Editing a nanobody against a KTSC domain-containing protein

The target was a KTSC domain-containing protein from a Gammaproteobacteria bacterium.

Target sequence: MTIEWTDVDSSNLAAIGYDEEDNSLFVRFNSGQEYVYYDVPVDIFEAFKDAESKGKYLNEHIKGAYGYAKR

Starting nanobody, numbered sequentially along the chain: QVQLQESGGGLVQAGGSLRLSCAASGSVSNINQMGWYRQAPGKEREFVAGITRGLRANYADSVKGRFTISRDNAKNTVYLQMNSLKPEDTAVYYCAVDLLYESDDPDYADEPKYYWGQGTQVTVSS

The two are predicted to dock like this:
Amino acid sequence: MTIEWTDVDSSNLAAIGYDEEDNSLFVRFNSGQEYVYYDVPVDIFEAFKDAESKGKYLNEHIKGAYGYAKR
Amino acid sequence: QVQLQESGGGLVQAGGSLRLSCAASGSVSNINQMGWYRQAPGKEREFVAGITRGLRANYADSVKGRFTISRDNAKNTVYLQMNSLKPEDTAVYYCAVDLLYESDDPDYADEPKYYWGQGTQVTVSS
Repeated sequence: MTIEWTDVDSSNLAAIGYDEEDNSLFVRFNSGQEYVYYDVPVDIFEAFKDAESKGKYLNEHIKGAYGYAKR
Repeated sequence: QVQLQESGGGLVQAGGSLRLSCAASGSVSNINQMGWYRQAPGKEREFVAGITRGLRANYADSVKGRFTISRDNAKNTVYLQMNSLKPEDTAVYYCAVDLLYESDDPDYADEPKYYWGQGTQVTVSS
């Protein structure tokens, strides 16, 4: 399992990461809290990584679409 | 404001089964995910299972195949059927719900806001 973390410049996101082996998207908020989103297709992660506003992308395409857990 | 009422814990022998329930009340229209976490003495709280409003379930690896989460959206109630219980499943089990939070700033990432039950003890003896 290898997670490639990318630091992000956002109002309240610190980093995002992805594990291609199980399609898990990892999100670290500036609060220091981390969440895992399950069954996220790699093309969704790539679009998230490339989004001009990562906060807007998460809200519109990720938050309500995938199950998640607090790490 | 969300209030959570847990039930169903207890003492059971290894190999046995228990069913946990958790009913949410109050401001329940915005509940997104419901789920279960557990904490054994001296350990950190860990995720057990979660289920979305659309009934998609996710499980910790340690419970896959043994535990089943389900949800009744009309009653705002989540259930955890725990089969083939092992002594390492012994813990306080906490119901957790997350609300859909809507910020005024569309560029601000919405962090989950969790509400927690008071917990119910599950003890599995050998």

All structures and binding outcomes here were predicted by computer rather than measured.

Introducing Y108W/Y114A into the starting binder, the current lead, lowered its predicted affinity. Both positions lie in CDR3. Tryptophan kept the tyrosine's contact with target N12 and its backbone hydrogen bond to target N59, and also reached target S11. Alanine, however, gave up the packing against target Y35 and K70, and the binder's framework Y37 stopped resting against K70 too. Lost packing was a plausible cause, though the edits were not separated.

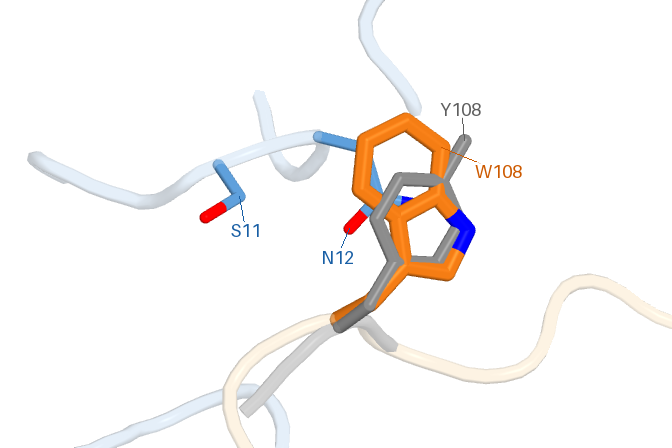
Y108W beside target S11 and N12, with the old side chain gray, the new one orange and target residues blue. The close-ups each come from a single predicted structure, whose polar contacts are dashed; the discussion ignores those that don't recur across predictions.

The binder bearing A109I/E111D fell far below the current lead in predicted binding. In CDR3, A109 had nestled against target L13 with its backbone hydrogen-bonded to target N12, while E111 lay against target F29 and Y35 and hydrogen-bonded to S31 and Y35. The variant could not be placed reliably. Isoleucine may have been too bulky, or aspartate, one carbon shorter than glutamate, may have fallen short of its partners.

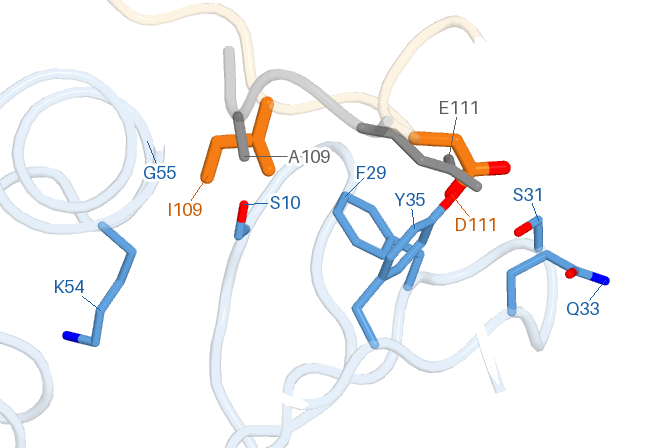
A109I/E111D with target residues including F29, S31, Y35 and G55.

For E111N/Y114V, the prediction was reduced binding. The binding geometry was again uncertain, so only the old contacts offered clues. Asparagine removed both reach and charge from the side chain serving target S31 and Y35, and valine offered less surface than tyrosine to target Y35 and K70.

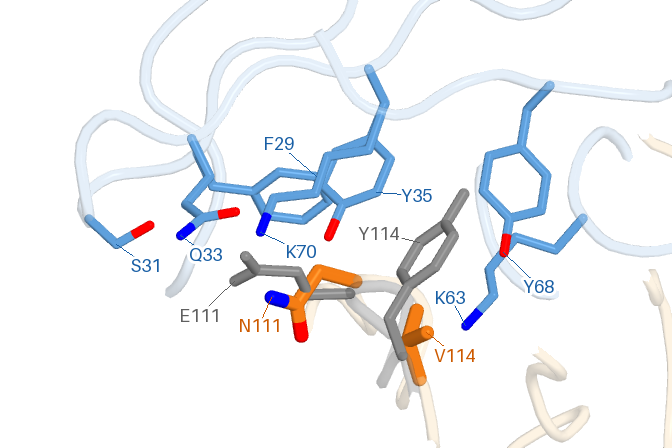
E111N/Y114V with target residues including F29, S31, Y35 and K70.

What N58K/A109Q did to predicted binding was reduce it sharply. N58, in the binder's CDR2, had touched target Y38, and A109 had sat against target L13. With no trustworthy model of this complex, either edit could have been responsible, but the small alanine had once more given way to something much larger.

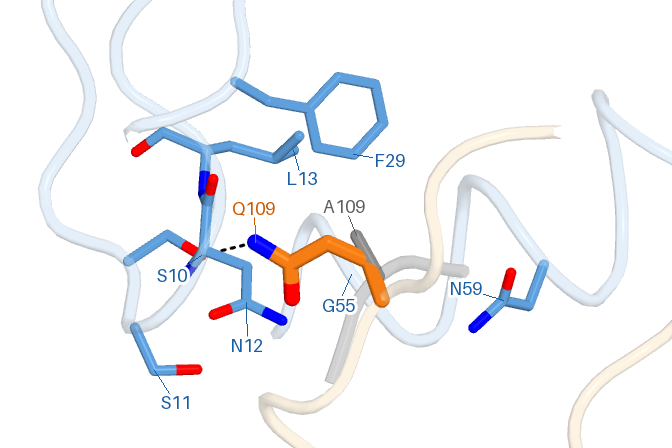
A109Q with target residues including N12, L13, F29 and G55.

In this binder, T52V/Y108Q left predicted binding about the same, and the current lead stayed. Binder position 52, in CDR2, only grazed target Y66 and G67 with either side chain. Glutamine at 108 preserved the contact with target N12 and the backbone bond to target N59, suggesting that an aromatic ring was dispensable there.

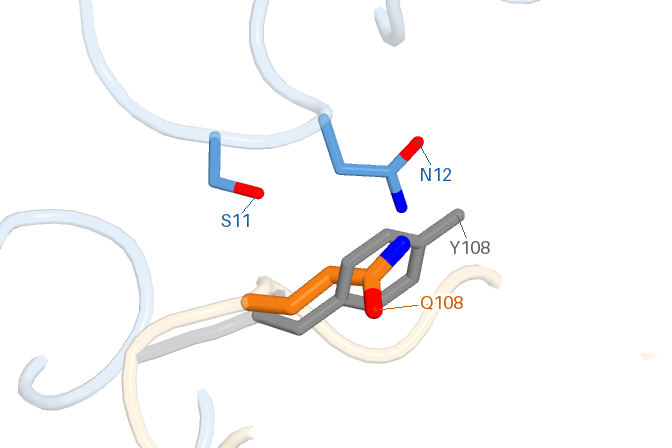
Y108Q beside target S11 and N12.

After D98L/D107I, the binder was predicted to bind much more loosely. Both CDR3 aspartates had made hydrogen bonds, D98 to target Y68 and D107 to target S53. No dependable structure emerged, but leucine and isoleucine side chains cannot accept hydrogen bonds, so losing one or both polar links was a reasonable explanation.

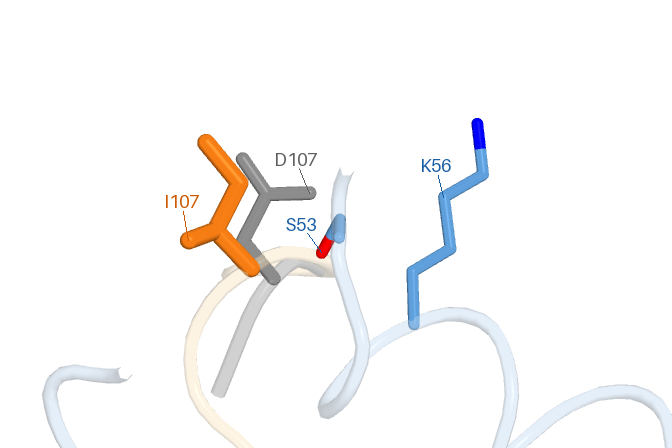
D107I beside target S53 and K56.

Introducing D107Q/A109L lowered the predicted affinity. Glutamine lost the bond to target S53. Leucine touched target N12, F29 and G55, but alanine's backbone bond to N12 and contact with L13 disappeared. Binder Y108 and D110 also lost their backbone bonds to target N59. A larger residue at 109 may have pushed the loop out of position, although the loss at 107 could also have contributed.

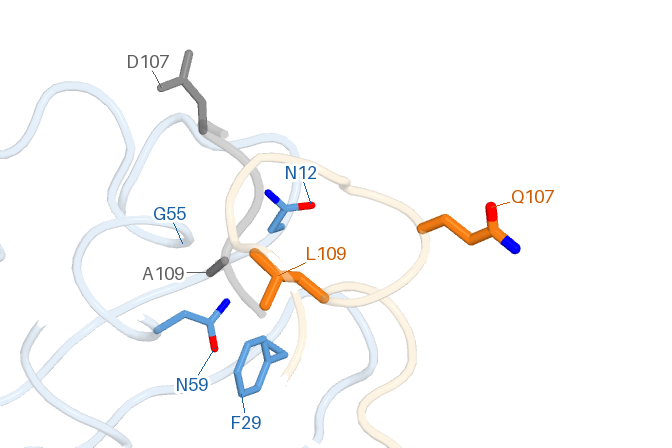
A109L/D107Q with target N12, F29, G55 and N59, the old binder laid onto the new pose.

The binder bearing R56V/L100E performed like the current lead in the predictions and did not replace it. In CDR2, valine gave up arginine's hydrogen bond to the backbone of target A65 and merely brushed G67. In CDR3, glutamate lost leucine's contact with target K63 and formed no lasting salt bridge in its place. Neither original contact appeared essential.

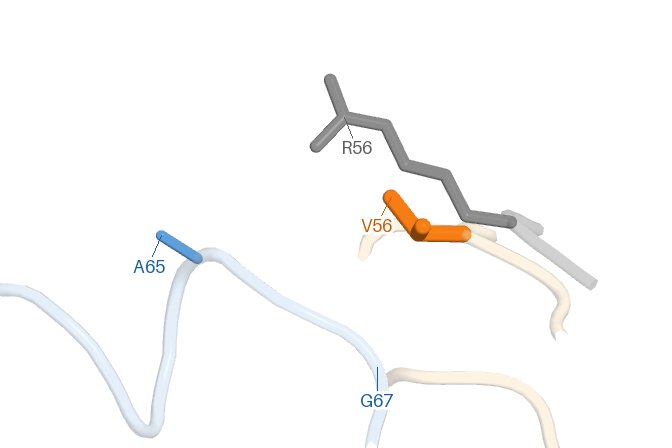
R56V with target A65 and G67.

For S29F/D110Y, the prediction was enhanced binding, and this design became the current lead. Binder position 29, in CDR1, had no persistent target contact before or after. At 110, tyrosine gave up the salt bridge with target K63 but still lay against that lysine and kept the backbone bond to target N59. Binder P106 gained a backbone bond to N59 as well, while binder L100 and E111 lost some packing. An aromatic ring can cover the hydrocarbon stem of a lysine, which may have outweighed the charge pair, though S29F could have helped indirectly.

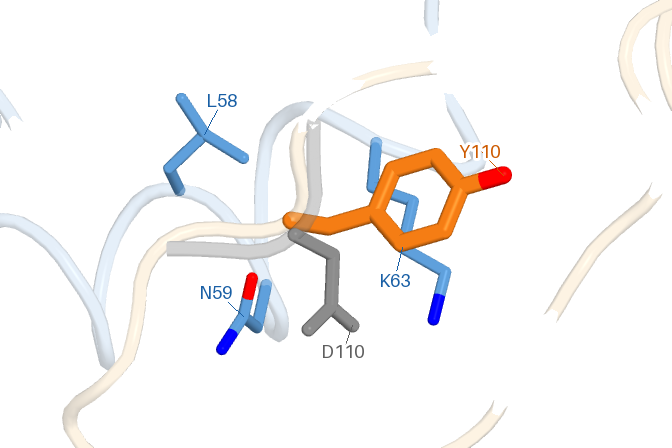
D110Y with target L58, N59 and K63.

What N58V/K113N did to predicted binding was improve it, and both edits were carried into the current lead. Valine retained the contact with target Y38 and added target G67, plausibly because a compact nonpolar group suits a tyrosine ring next to an exposed glycine. Binder position 113, in CDR3, stayed off the target with either residue. Elsewhere, binder Y108 gained a hydrogen bond to target N12, and binder N32 switched its bond from target Y68 to the K63 backbone. The gain could not be assigned to either edit alone.

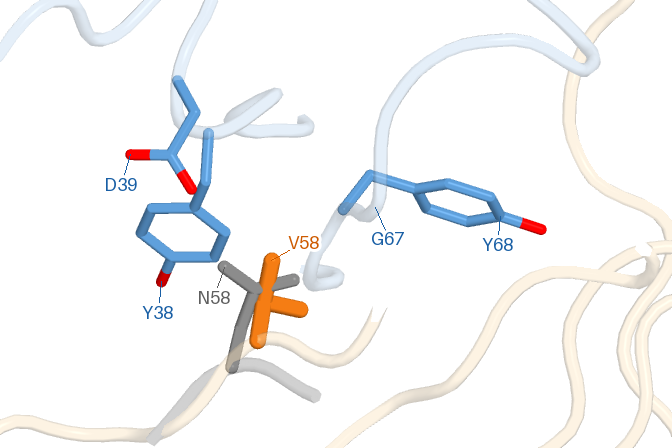
N58V with target Y38, D39, G67 and Y68.

In this binder, V58D/Y108E greatly reduced predicted binding. Aspartate at 58 still touched target Y38, but lost G67 and put a negative charge close to target D39. Glutamate at 108 retained the tyrosine's interactions with target N12 and N59, although neighboring binder A109 lost a backbone bond to target S11. Repulsion from D39 was the most apparent explanation, but a cost from the new charge at 108 remained possible.

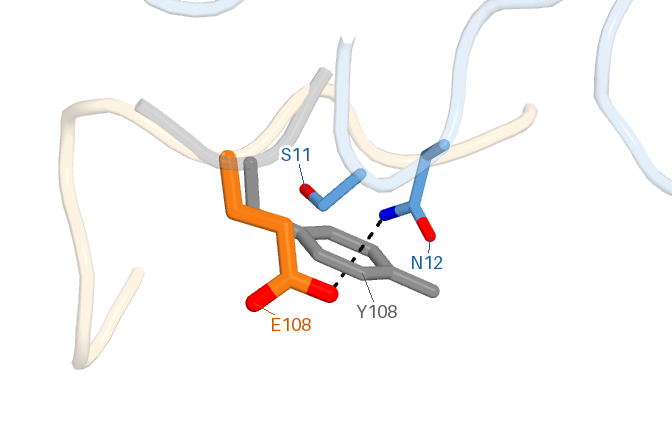
Y108E beside target S11 and N12.

After D98E/D107M, the binder was expected to bind far more loosely. Glutamate at 98 still touched and hydrogen-bonded to target Y68. Methionine at 107 lost the bond to target S53 and only skimmed that residue and nearby S11, G55 and K56. This pointed toward a need for a short hydrogen-bond acceptor at 107, without clearing the longer side chain at 98.

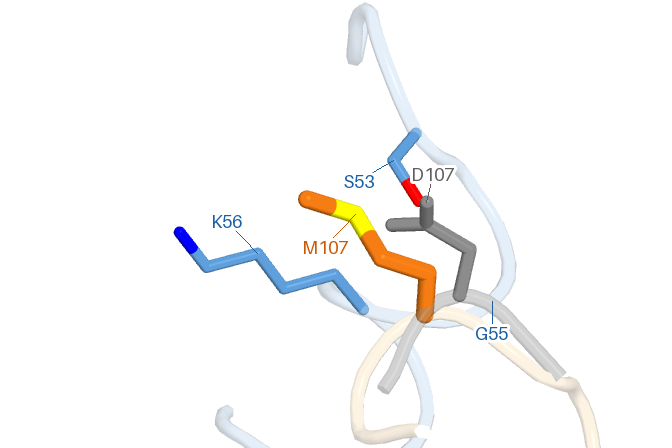
D107M with target S53, G55 and K56.

Introducing D107Q/Y114T lowered the predicted affinity. Glutamine touched target S53 without hydrogen-bonding to it, so polarity alone did not reproduce aspartate's interaction. Threonine at 114 hardly reached target Y68 and lost K70, both of which the tyrosine had rested against in the current lead. Binder Y110 also lost its bond to target N59 and its packing against K63.

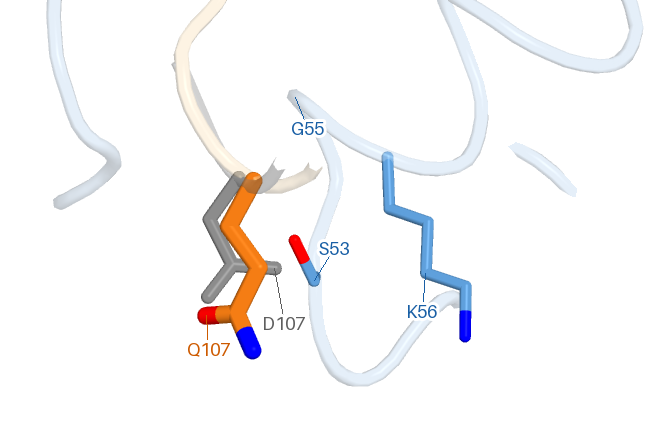
D107Q with target S53, G55 and K56.

The binder bearing V58N/Y110D badly underperformed the current lead in the predictions. This design restored two starting residues while keeping S29F and K113N. The salt bridge to target K63 returned, but position 58 lost target G67, and the bonds from binder Y108 to target N12 and from binder A109 to target S11 vanished. Valine 58, tyrosine 110 or both therefore seemed to underlie the earlier gains. Restoring a salt bridge had not ensured a better interface.

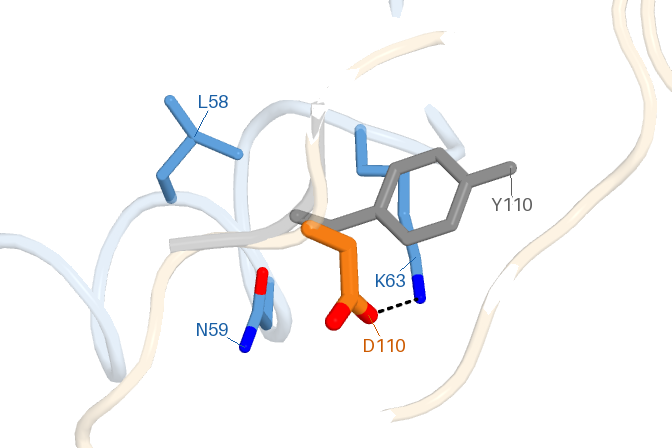
Y110D with target L58, N59 and K63.

For Y108H/Y114F, the prediction was essentially unchanged binding, so neither edit was kept. Histidine reproduced the packing and hydrogen bond with target N12 and the backbone bond to target N59. Phenylalanine lay against target Y68 and K70 as tyrosine had, implying that the hydroxyl at 114 contributed little.

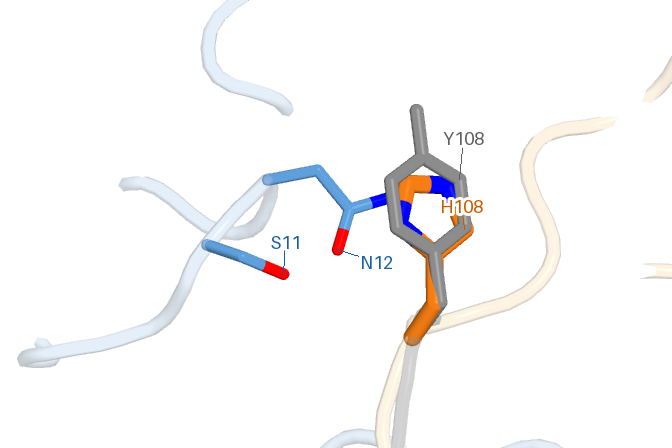
Y108H beside target S11 and N12.

What N30G did to predicted binding was essentially nothing, and the current lead stayed. This CDR1 position made no lasting contact with the target as asparagine or glycine. Packing between binder L100 and target K63, and between binder E111 and target Y35, dropped away at no evident cost.

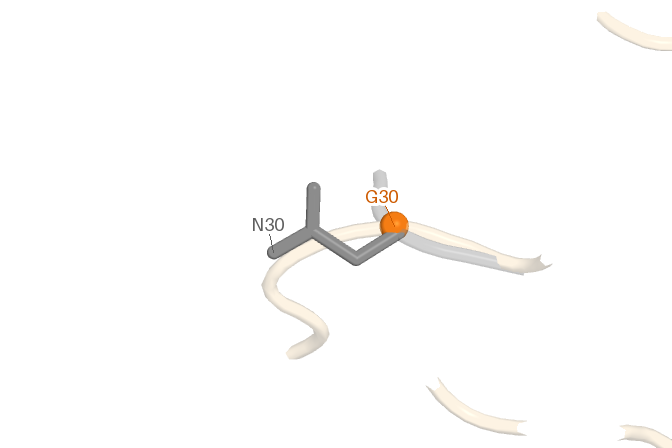
N30G, with no target residue close enough to be drawn.

In this binder, A109V/Y110G sharply reduced predicted binding. Valine touched more of the target than alanine had, adding F29, G55 and L58 to L13, but lost the backbone bond to S11. Glycine formed a backbone bond to target K63 while losing tyrosine's packing there and its bond to N59. Binder P106 lost N59 too. Crowding at 109 and extra flexibility at 110 could each have unsettled the loop, and the added contacts did not compensate.

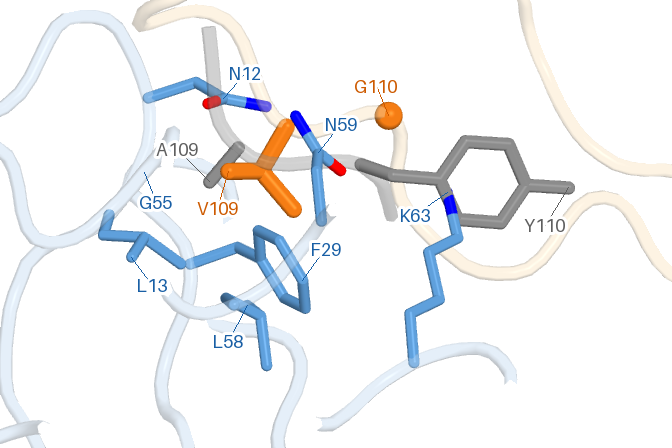
A109V/Y110G with target residues including L13, F29, G55, N59 and K63.

After Y114L, the binder was predicted to bind more tightly, and this design became the current lead. As a lone edit, leucine could be credited directly. It kept the contact with target K70 but gave up Y68, and several hydrogen bonds elsewhere were lost, so the contacts did not explain the gain. Leucine, like tyrosine and phenylalanine, may be long enough to lie along the lysine's stem, which alanine and threonine had failed to do.

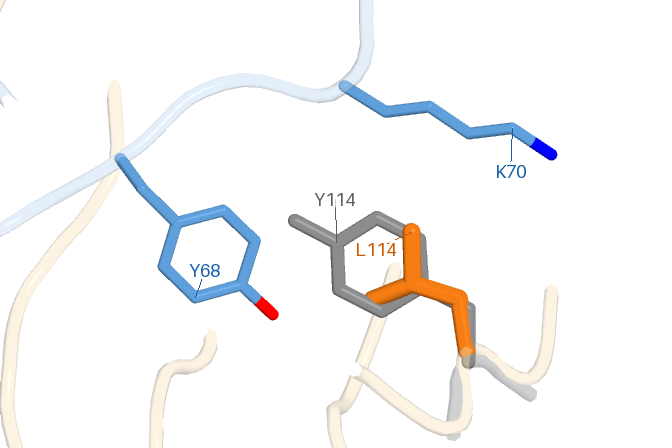
Y114L with target Y68 and K70.

Introducing E111G greatly lowered the predicted affinity, and the edit was dropped. Glutamate had lain against target F29 and Y35 and hydrogen-bonded to S31, whereas glycine only grazed F29 and K63. Neighboring binder Y110 and P112 also lost their packing against target K63 and F29, respectively. This lone edit suggested that glutamate helped anchor the loop, in keeping with the poorer designs containing the shorter aspartate or asparagine.

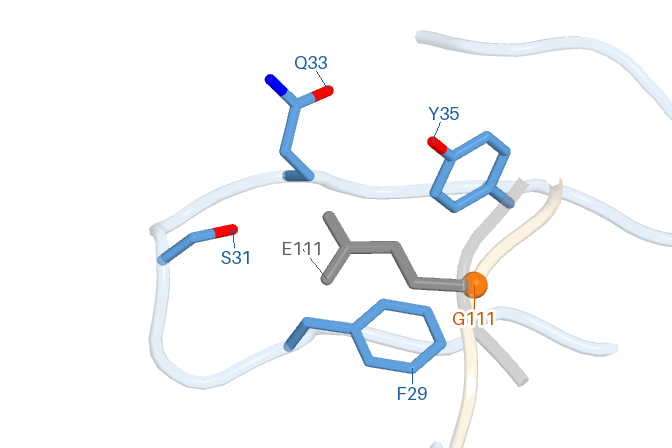
E111G with target F29, S31, Q33 and Y35.

The best design overall carried S29F/N58V/D110Y/K113N/Y114L. It was predicted to bind far better than the starting nanobody, with a confidently modelled interface.

Final sequence: QVQLQESGGGLVQAGGSLRLSCAASGSVFNINQMGWYRQAPGKEREFVAGITRGLRAVYADSVKGRFTISRDNAKNTVYLQMNSLKPEDTAVYYCAVDLLYESDDPDYAYEPNLYWGQGTQVTVSS

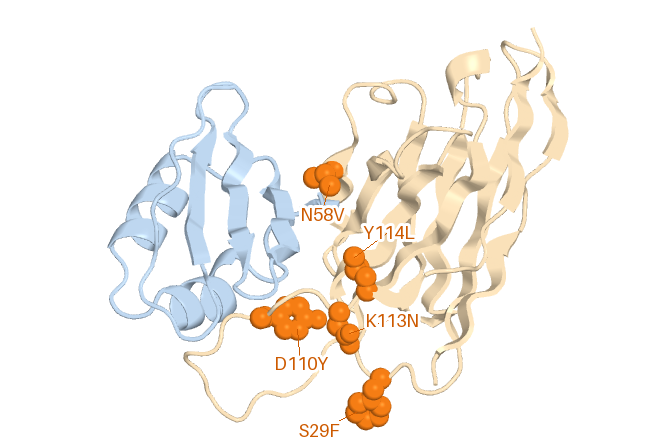
The whole final complex, with the target pale blue, the binder pale orange and the side chains that differ from the start as orange spheres.

The predictions favored a binder whose CDR3 lay closely against the target, with backbone hydrogen bonds to target N12 and N59. The clearest side-chain preferences, each shown by a lone edit, were glutamate over glycine at binder 111, beside target F29, S31 and Y35, and leucine over tyrosine at 114, against target K70. Paired edits supported alanine at 109 by target L13, aspartate at 107 for target S53, tyrosine at 110 against target K63, valine at 58 by target Y38 and G67, and, less firmly, aspartate at 98 for target Y68. Binder Q33, Y37, F47 and P112 also held the target's strands but were never varied.

Binder positions 30, 52, 56 and 100 tolerated the edits tried, and 108 accepted glutamine or histidine. The predictions argued against enlarging 109, shortening 111, replacing the aspartate at 107, putting small residues at 114 or glycine at 110, and placing a charge at 58, particularly a negative one beside target D39.